Mutating an antibody against a DUF1858 protein

The target is a DUF1858 domain-containing protein from Saccharibacillus, with this sequence: MGKKIDLNRSVHELVGEEPEVATILFALGFKKIVEPSMLETMGKFMTPLKGAKMKRIDPEKMRQAFEAHGYEVESK

The starting design is an antibody Fv: VH: QITLKESGPTLVKPTQTLTLTCTVSGFSLTSSIMHWIRQPPGKALEWLGVILVEGLTAYNAAFMSRLTITKDNSKNQVVLTMNNMDPVDTATYYCARAEKGGASRFYWGQGTLVTVSS VL: DIQMTQSPSSLSASVGDRVTITCKASQDVRKYLAWYQQKPGKAPKLLIYDASNRFTGVPDRFSGSGYGTDFTFTISSLQPEDIATYFCQQLYTPPFTFGQGTKLEIK

The predicted pose of the binder on its target:
Amino acid sequence: MGKKIDLNRSVHELVGEEPEVATILFALGFKKIVEPSMLETMGKFMTPLKGAKMKRIDPEKMRQAFEAHGYEVESK
Amino acid sequence: QITLKESGPTLVKPTQTLTLTCTVSGFSLTSSIMHWIRQPPGKALEWLGVILVEGLTAYNAAFMSRLTITKDNSKNQVVLTMNNMDPVDTATYYCARAEKGGASRFYWGQGTLVTVSS
Amino acid sequence: DIQMTQSPSSLSASVGDRVTITCKASQDVRKYLAWYQQKPGKAPKLLIYDASNRFTGVPDRFSGSGYGTDFTFTISSLQPEDIATYFCQQLYTPPFTFGQGTKLEIK
């Protein structure tokens, strides 16, 4: 099984543990939040799921991207 | 044995479109993240972009208007297309595989020099 | 974009010398910095990943340290085969940027 990921955790925590997360988010269109200055500020409060909601990006598209990279996306 | 080999034209005229192919072996593109990087003569390496496992792409903003990365999993090929080439685009072009879970571990191809001149 | 600035841009040293090269990131990259060796006409060769981890098969004389914005690469005892250009790359967030390189020569 793949590595577990909780998309309700902050972008700052997720990227700090796994930089690959920043690349996936960048490719999904979340370029601003993974910029270092934003990551160290707003990234502590933002989560991938909140970001998807704000940008009206389908959460299922996000889940599928992470699953394709071997993550087991937790459903919290 | 992981191998990556870049192939394509060595000479391109200004305004023409460059197409480079990275042919891989020893691993599957269906589970790999693939990058393109270039190095102008005597200058720093420049990251061009990436194609993710499922085919989603991301490009360096400096090149994104001219750059397309595609792949064909069945042919073990990743393709770089760069439009409107200019002499400043003369560089050695590399494809690279990122090791899963460690973006800092690139496996590089040998590179191919592309010269852009009249 | 995160700028990576190396010092020095070139360096001459004798066999057996301790060589130190620095890389400064314009913004925090945590530990996600790699060091490469590149010889003329060859692809870059990974030496150090995650700031301090030696890649497989890399001799013990090569080491790295640092966190955040300031990183150091060291060759503890320079060998003749170490003539090359050395450069860093940040791999924290895209675009993944590179240092301009340090050309190392033997006196």
């Amino acid at each position: 099984m793949g590595k577990k990921i909780d998309l309700n955790r902050s972008v700052h925590e997720l990227v700090g543990e796994e930089p690959e997360v920043a690349t996936i988010l960048f490719a999904l269109g979340f370029k601003k939040i993974v910029e270092p200055s934003m990551l160290e500020t707003m990234g502590k409060f933002m989560t991938p799921l909140k970001g998807a909601k704000m940008k009206r990006i389908d959460p299922e598209k996000m889940r599928q991207a992470f699953e394709a990279h071997g993550y087991e996306v937790e459903s919290k | 044995q992981i191998t990556l080999k870049e192939s394509g034209p060595t000479l391109v005229k200004p305004t023409q479109t460059l197409t480079l192919t990275c042919t891989v072996s020893g691993f599957s593109l269906t589970s790999s993240i693939m990058h393109w990087i270039r190095q102008p003569p005597g200058k720093a390496l420049e990251w061009l972009g990436v194609i993710l496992v499922e085919g989603l792409t991301a490009y360096n903003a400096a090149f994104m208007s001219r750059l397309t990365i595609t792949k064909d999993n069945s042919k073990n090929q990743v393709v770089l297309t760069m439009n409107n080439m200019d002499p400043v685009d003369t560089a050695t072009y590399y494809c690279a595989r990122a090791e899963k879970g460690g973006a800092s571990r690139f496996y590089w191809g040998q590179g191919t020099l592309v010269t852009v001149s009249s | 974009d995160i700028q990576m600035t190396q010092s020095p841009s070139s360096l001459s040293a004798s066999v057996g010398d301790r060589v130190t090269i620095t890389c400064k990131a314009s913004q925090d990259v945590r530990k996600y910095l790699a060091w490469y060796q590149q010889k003329p006409g060859k692809a870059p060769k990974l030496l150090i990943y995650d700031a301090s981890n030696r890649f497989t098969g890399v001799p013990d004389r090569f080491s790295g340290s640092g966190y955040g914005t300031d990183f150091t690469f060291t060759i503890s005892s320079l060998q003749p085969e170490d003539i090359a250009t050395y450069f860093c790359q940040q791999l924290y967030t895209p675009p993944f940027t590179f240092g301009q390189g340090t050309k190392l020569e033997i006196k």

All structures and binding effects described here come from computation rather than experiment. Numbering is sequential along each chain. Antibody residues always carry VH or VL, and all others belong to the target.

The antibody sits across a mostly helical surface. VH Leu52, VH Leu56 and VH Ala58 cover a hydrophobic patch formed by Ile24, Phe26, Ala27 and Leu28. VH Ile33 and VH Val53 meet His69, and the backbone of VH Gly101 hydrogen-bonds to Glu20. VL Tyr32 rests on Pro19 and bonds to the Gly16 backbone, while VL Tyr92 covers Val15 and Leu39. This design serves as the current lead until a candidate displaces it.

1. VH Val53→Pro changes a CDR-H2 residue that lies against Ala68 and His69 and makes a backbone hydrogen bond to the latter. Computed binding is about the same, so the current lead stays. Proline keeps only the His69 packing, while VL Tyr32 gains a bond to the Glu17 backbone. The lost contacts may be minor or compensated.

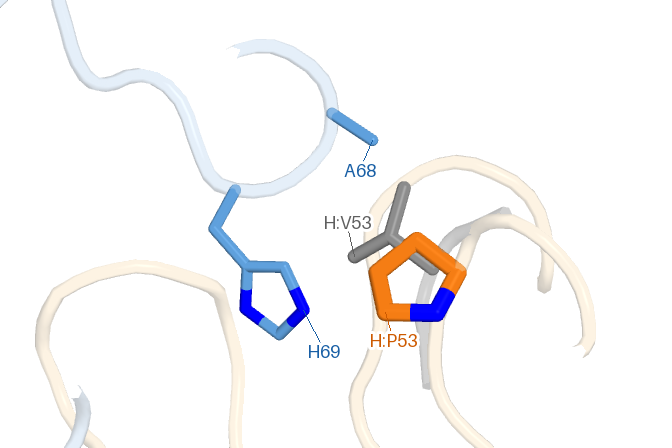
VH Val53→Pro beside Ala68 and His69, with the old side chain gray, the new one orange and target residues blue. Here and below, any dashes link polar atoms that lie close in one sampled model; the text follows the consensus of the predictions, so the two can differ.

2. VH Ala58→Val comes with VH Gly101→Arg. The alanine touches Phe26 and Ala27, and the glycine offers only its backbone bond to Glu20. The candidate outperforms in silico and becomes the current lead. Valine meets the same partners, while arginine keeps the bond and reaches Lys3, Gly70 and Tyr71. Fuller hydrophobic packing, the longer reach of CDR-H3, or both could account for the gain.

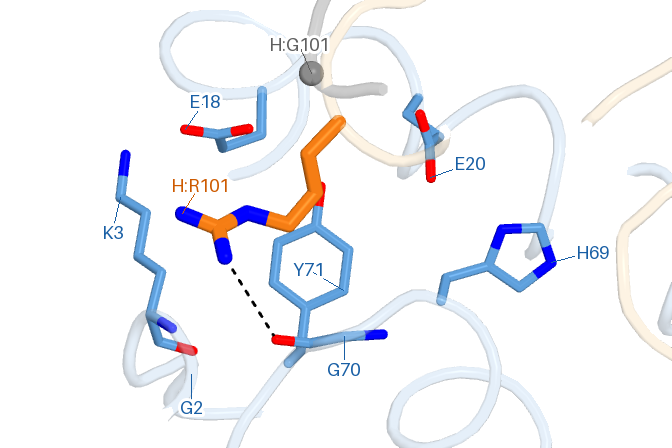
VH Gly101→Arg near target Lys3, Glu20, Gly70 and Tyr71.

3. VL Arg30→Ser shortens a CDR-L1 side chain that only grazes His12 and Gly16. Predicted affinity is lower, and arginine is retained. Serine still brushes Gly16, and such faint contacts do not explain the drop. Losing a positive charge near the target's glutamates may matter.

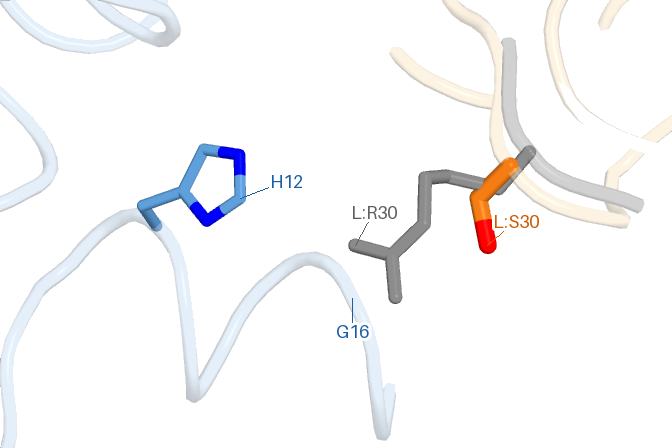
VL Arg30→Ser near target His12 and Gly16.

4. VH Val53→Asn puts a polar amide where valine meets Ala68 and His69. Predicted affinity is essentially unchanged, and the current lead stands. Asparagine keeps both contacts and bonds to the Ala68 backbone, but VH Arg101 loses its Glu20 bond and its packing with Lys3 and Gly70. Gains and losses may cancel.

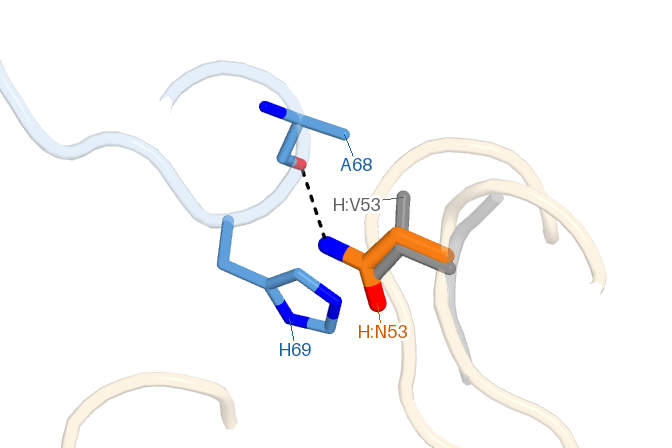
VH Val53→Asn beside target Ala68 and His69.

5. VH Leu56→Ile is paired with VH Arg101→Trp. The leucine covers Ala27 and Leu28, while the arginine lies along Lys3, Gly70 and Tyr71 and bonds to Glu20. Computed binding goes down sharply, and both mutations are dropped. The complex cannot be modelled reliably, so contacts offer no explanation and neither mutation can be singled out.

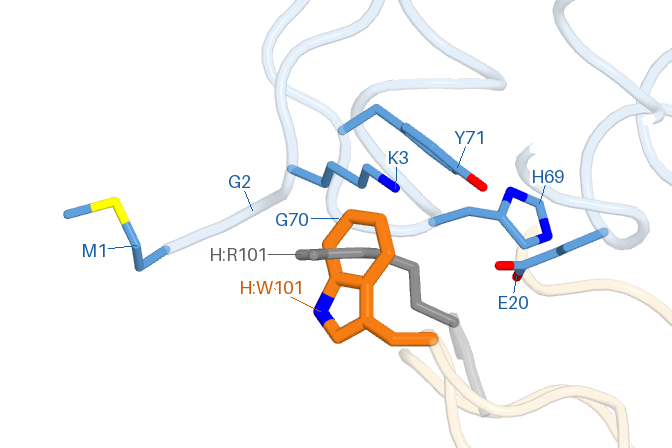
VH Arg101→Trp with target Lys3, Glu20, Gly70 and Tyr71.

6. VH Glu99→His replaces an acid in marginal contact with Glu20. The candidate is about level by the score and is not adopted. Histidine finds no lasting partner, and VH Lys100 loses touch with Gly70. Any repulsion between the two glutamates seems to matter little.

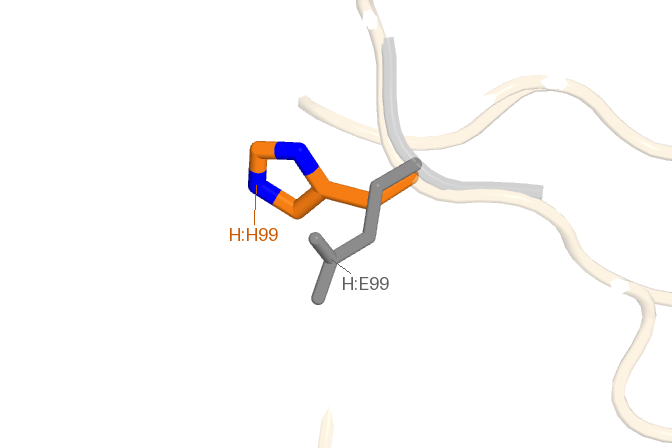
VH Glu99→His, with no target residue close enough to be drawn.

7. VH Leu52→Trp and VL Thr93→Leu enlarge two side chains. The leucine sits against Thr23, Ile24 and His69, and the threonine skims Val15, Ala22, Val34, Pro36 and Leu39. The candidate is predicted to bind far more weakly and is discarded. Tryptophan trades Ile24 for Glu20, and VL Leu93 settles on Pro36 and Leu39. Meanwhile, VH Ile33 and VH Val53 both lose His69, and the latter also loses Ala68. The bulky indole may wedge them away, although it is not tested alone.

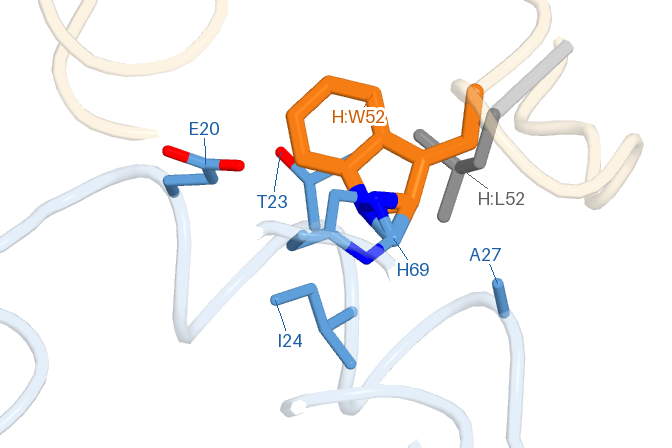
VH Leu52→Trp among target Glu20, Thr23, Ile24, Ala27 and His69.

8. This candidate combines VH Ile33→Tyr, VH Gly102→Ser, VL Tyr32→Phe and VL Phe96→Tyr. Beforehand, VH Ile33 contacts Glu20 and His69, and VL Tyr32 rests on Pro19 while bonding to the Gly16 and Glu17 backbones. VH Gly102 and VL Phe96 lightly touch Glu20 and Thr23, respectively. The set underperforms in silico and is left behind. The new tyrosines hydrogen-bond to Glu20 and Thr23, and serine changes little, but VL Phe32 loses both bonds to the target backbone. Its missing hydroxyl may cost more than the added ones return.

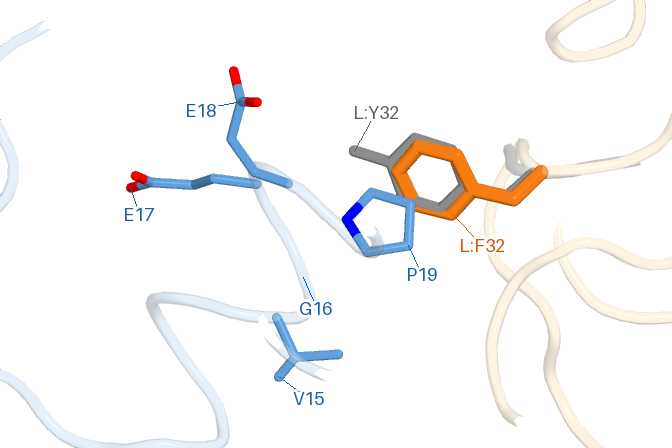
VL Tyr32→Phe beside target Gly16, Glu17 and Pro19.

9. VL Tyr32→Asp replaces the same tyrosine, with its bonds to Gly16 and Glu17, and VL Leu91→Tyr alters a residue just within reach of Pro19. Predicted affinity is much lower, so neither is kept. Both new residues contact Pro19, but the bonds vanish, and VH Leu52 and VH Arg101 shed contacts. Aspartate is probably too short, and its charge may be unwelcome near Glu17 and Glu18.

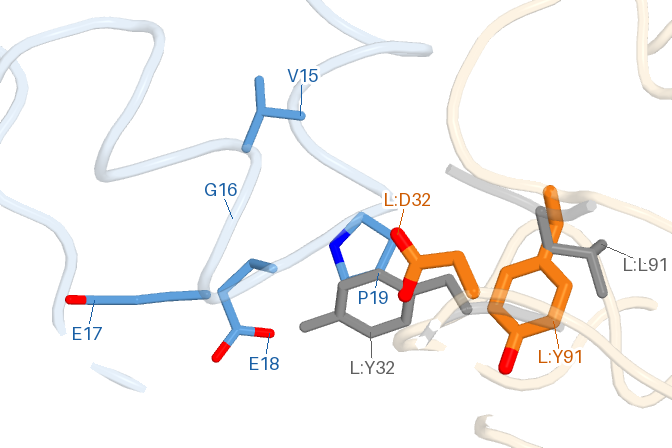
VL Tyr32→Asp and VL Leu91→Tyr along target Val15 to Pro19.

10. VH Val58→Phe introduces an aromatic ring where valine meets Phe26 and Ala27. The candidate is inferior by the score, and valine stays. Phenylalanine has the same partners, so the contacts give no clear reason. The ring may simply be too large to fit comfortably.

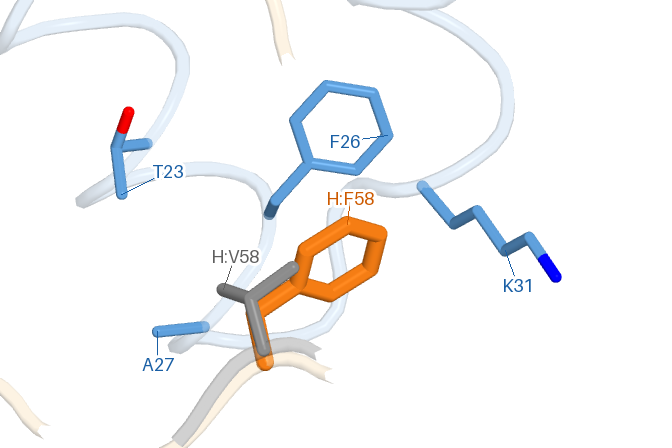
VH Val58→Phe near target Thr23, Phe26, Ala27 and Lys31.

11. VH Lys100→Pro changes a CDR-H3 residue that bonds to the Ala68 backbone and lies against His69 and Gly70. Computed binding goes up, making this the current lead. Proline touches only His69, while neighbouring VH Arg101 gains a bond to the His69 backbone. Because proline restricts backbone motion, it may hold the loop in a shape that suits the target.

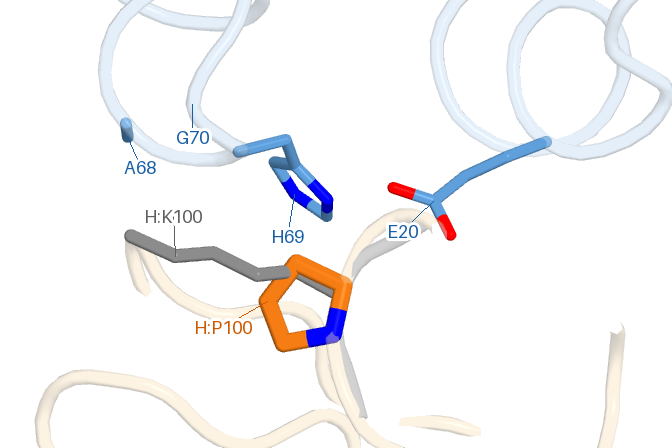
VH Lys100→Pro near target Glu20, Ala68, His69 and Gly70.

12. VH Val53→Pro, VH Glu54→Asp, VH Gly102→Arg and VL Gln27→Trp arrive together. The valine contacts Ala68 and His69, the glutamate touches Ala65 and bonds to His69, the glycine has no stable partner, and the glutamine meets Pro36. The candidate is predicted to bind more tightly, and all four mutations enter the current lead. Tryptophan spreads over Pro36, Ser37 and Glu40 and bonds to the Pro36 backbone. Proline keeps valine's partners, aspartate shifts to Ala68, and arginine grazes Glu20. The broad indole contact is a plausible contributor, especially as the proline alone was neutral earlier, but the credit cannot be assigned.

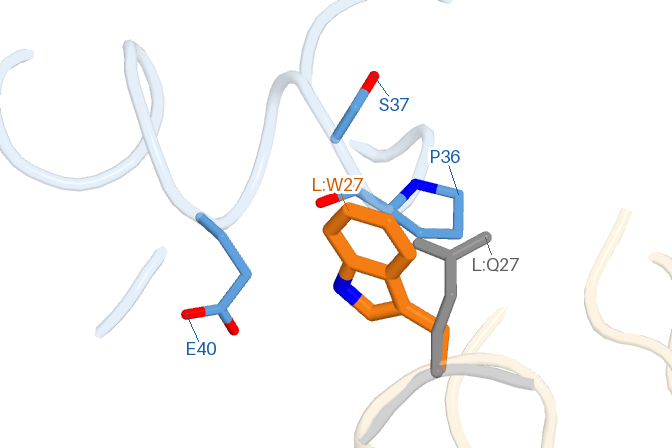
VL Gln27→Trp beside target Pro36, Ser37 and Glu40.

13. VH Val50→Leu, VH Pro100→Leu and VH Ala103→Lys are joined by VL Tyr32→Asn. The valine brushes Thr23, the proline meets His69, the alanine meets Glu20, and the tyrosine engages Gly16, Glu17 and Pro19. The candidate underperforms by a wide margin in silico and is set aside. The leucines contact Thr23 and His69, respectively, and lysine and asparagine both touch Pro19, but the bonds to Gly16 and Glu17 disappear again. That loss and a looser CDR-H3 could both contribute.

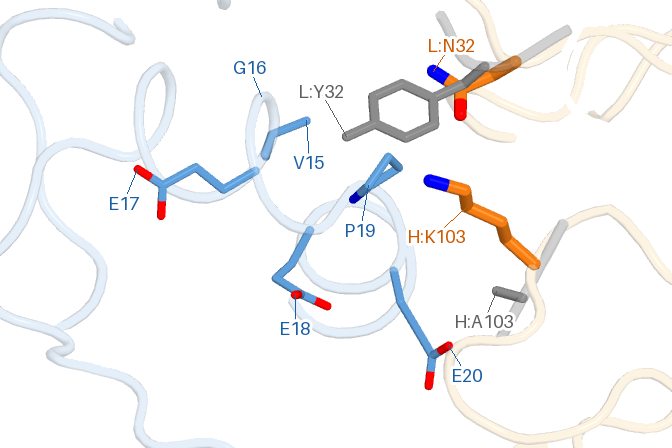
VL Tyr32→Asn and VH Ala103→Lys along target Val15 to Glu20.

14. VH Val58→Leu accompanies VH Arg101→His. The valine sits on Phe26 and Ala27, while the arginine now reaches Met1, Lys3 and Tyr71 and keeps its Glu20 bond. Computed binding goes down, leaving the current lead in place. Leucine retains valine's partners, and histidine loses Met1 but adds a bond to the His69 backbone. These modest changes leave the cause open, with leucine's extra bulk and histidine's reduced reach and charge both possible.

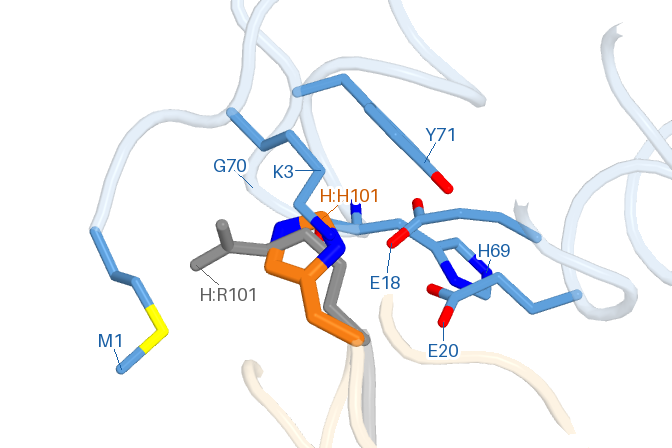
VH Arg101→His among target Met1, Lys3, Glu20, His69 and Tyr71.

15. VH Val58→Lys places a long, charged side chain at valine's contact with Phe26 and Ala27. Predicted affinity is far lower, and the mutation is rejected. Lysine keeps only Phe26, and VL Pro94 loses Thr23. The hydrophobic patch probably offers nothing to compensate for partly burying a charge.

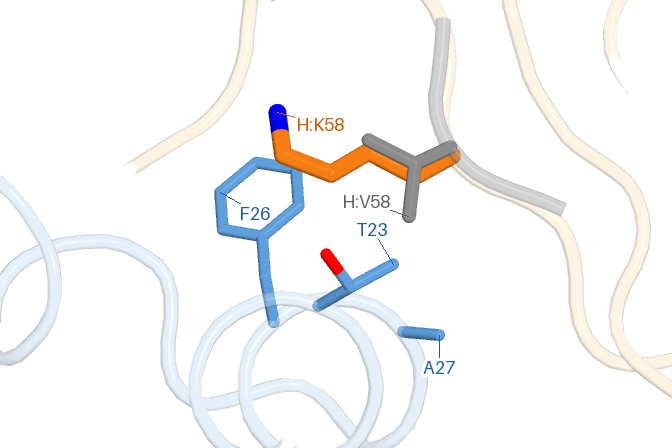
VH Val58→Lys near target Thr23, Phe26 and Ala27.

The best design overall is candidate 12, which is far superior to the start by the score and has a confidently modelled interface. It carries VH Val53→Pro, VH Glu54→Asp, VH Ala58→Val, VH Lys100→Pro, VH Gly101→Arg, VH Gly102→Arg and VL Gln27→Trp.

Its sequence is: VH: QITLKESGPTLVKPTQTLTLTCTVSGFSLTSSIMHWIRQPPGKALEWLGVILPDGLTVYNAAFMSRLTITKDNSKNQVVLTMNNMDPVDTATYYCARAEPRRASRFYWGQGTLVTVSS VL: DIQMTQSPSSLSASVGDRVTITCKASWDVRKYLAWYQQKPGKAPKLLIYDASNRFTGVPDRFSGSGYGTDFTFTISSLQPEDIATYFCQQLYTPPFTFGQGTKLEIK

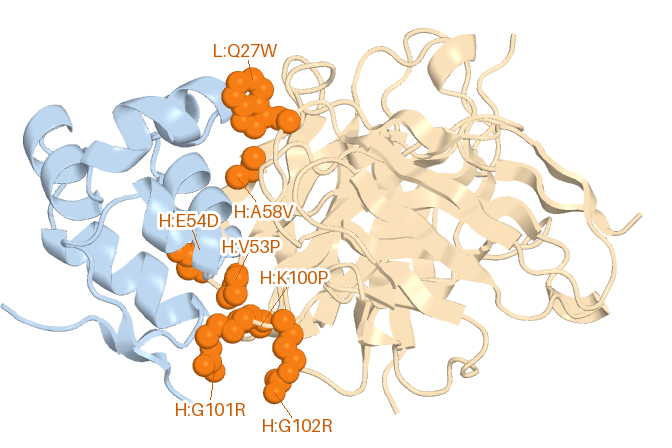
The final complex, with the target pale blue, the antibody pale orange and side chains that differ from the start as orange spheres.

Against this target, the predictions favor moderately sized hydrophobic residues along the helix from Thr23 to Leu28: VH Leu52, VH Leu56 and VH Val58. Around His69 and Tyr71, they favor rigid VH Pro100 followed by long, positively charged VH Arg101, while VH position 53 accepts valine, proline or asparagine.

On the light chain, they favor VL Tyr32, whose ring covers Pro19 and whose hydroxyl can reach the target backbone. Every candidate lacking it is predicted to bind more weakly, though each carries other mutations. VL Arg30 is also preferred, and in the final model it bonds to His12 and forms a salt bridge with Glu40. VL Trp27 appears to suit the surface around Pro36, with support only from a combined change.

The predictions argue most directly against lysine or a large ring at VH position 58 and serine at VL position 30. Paired mutations also suggest avoiding tryptophan at VH positions 52 and 101.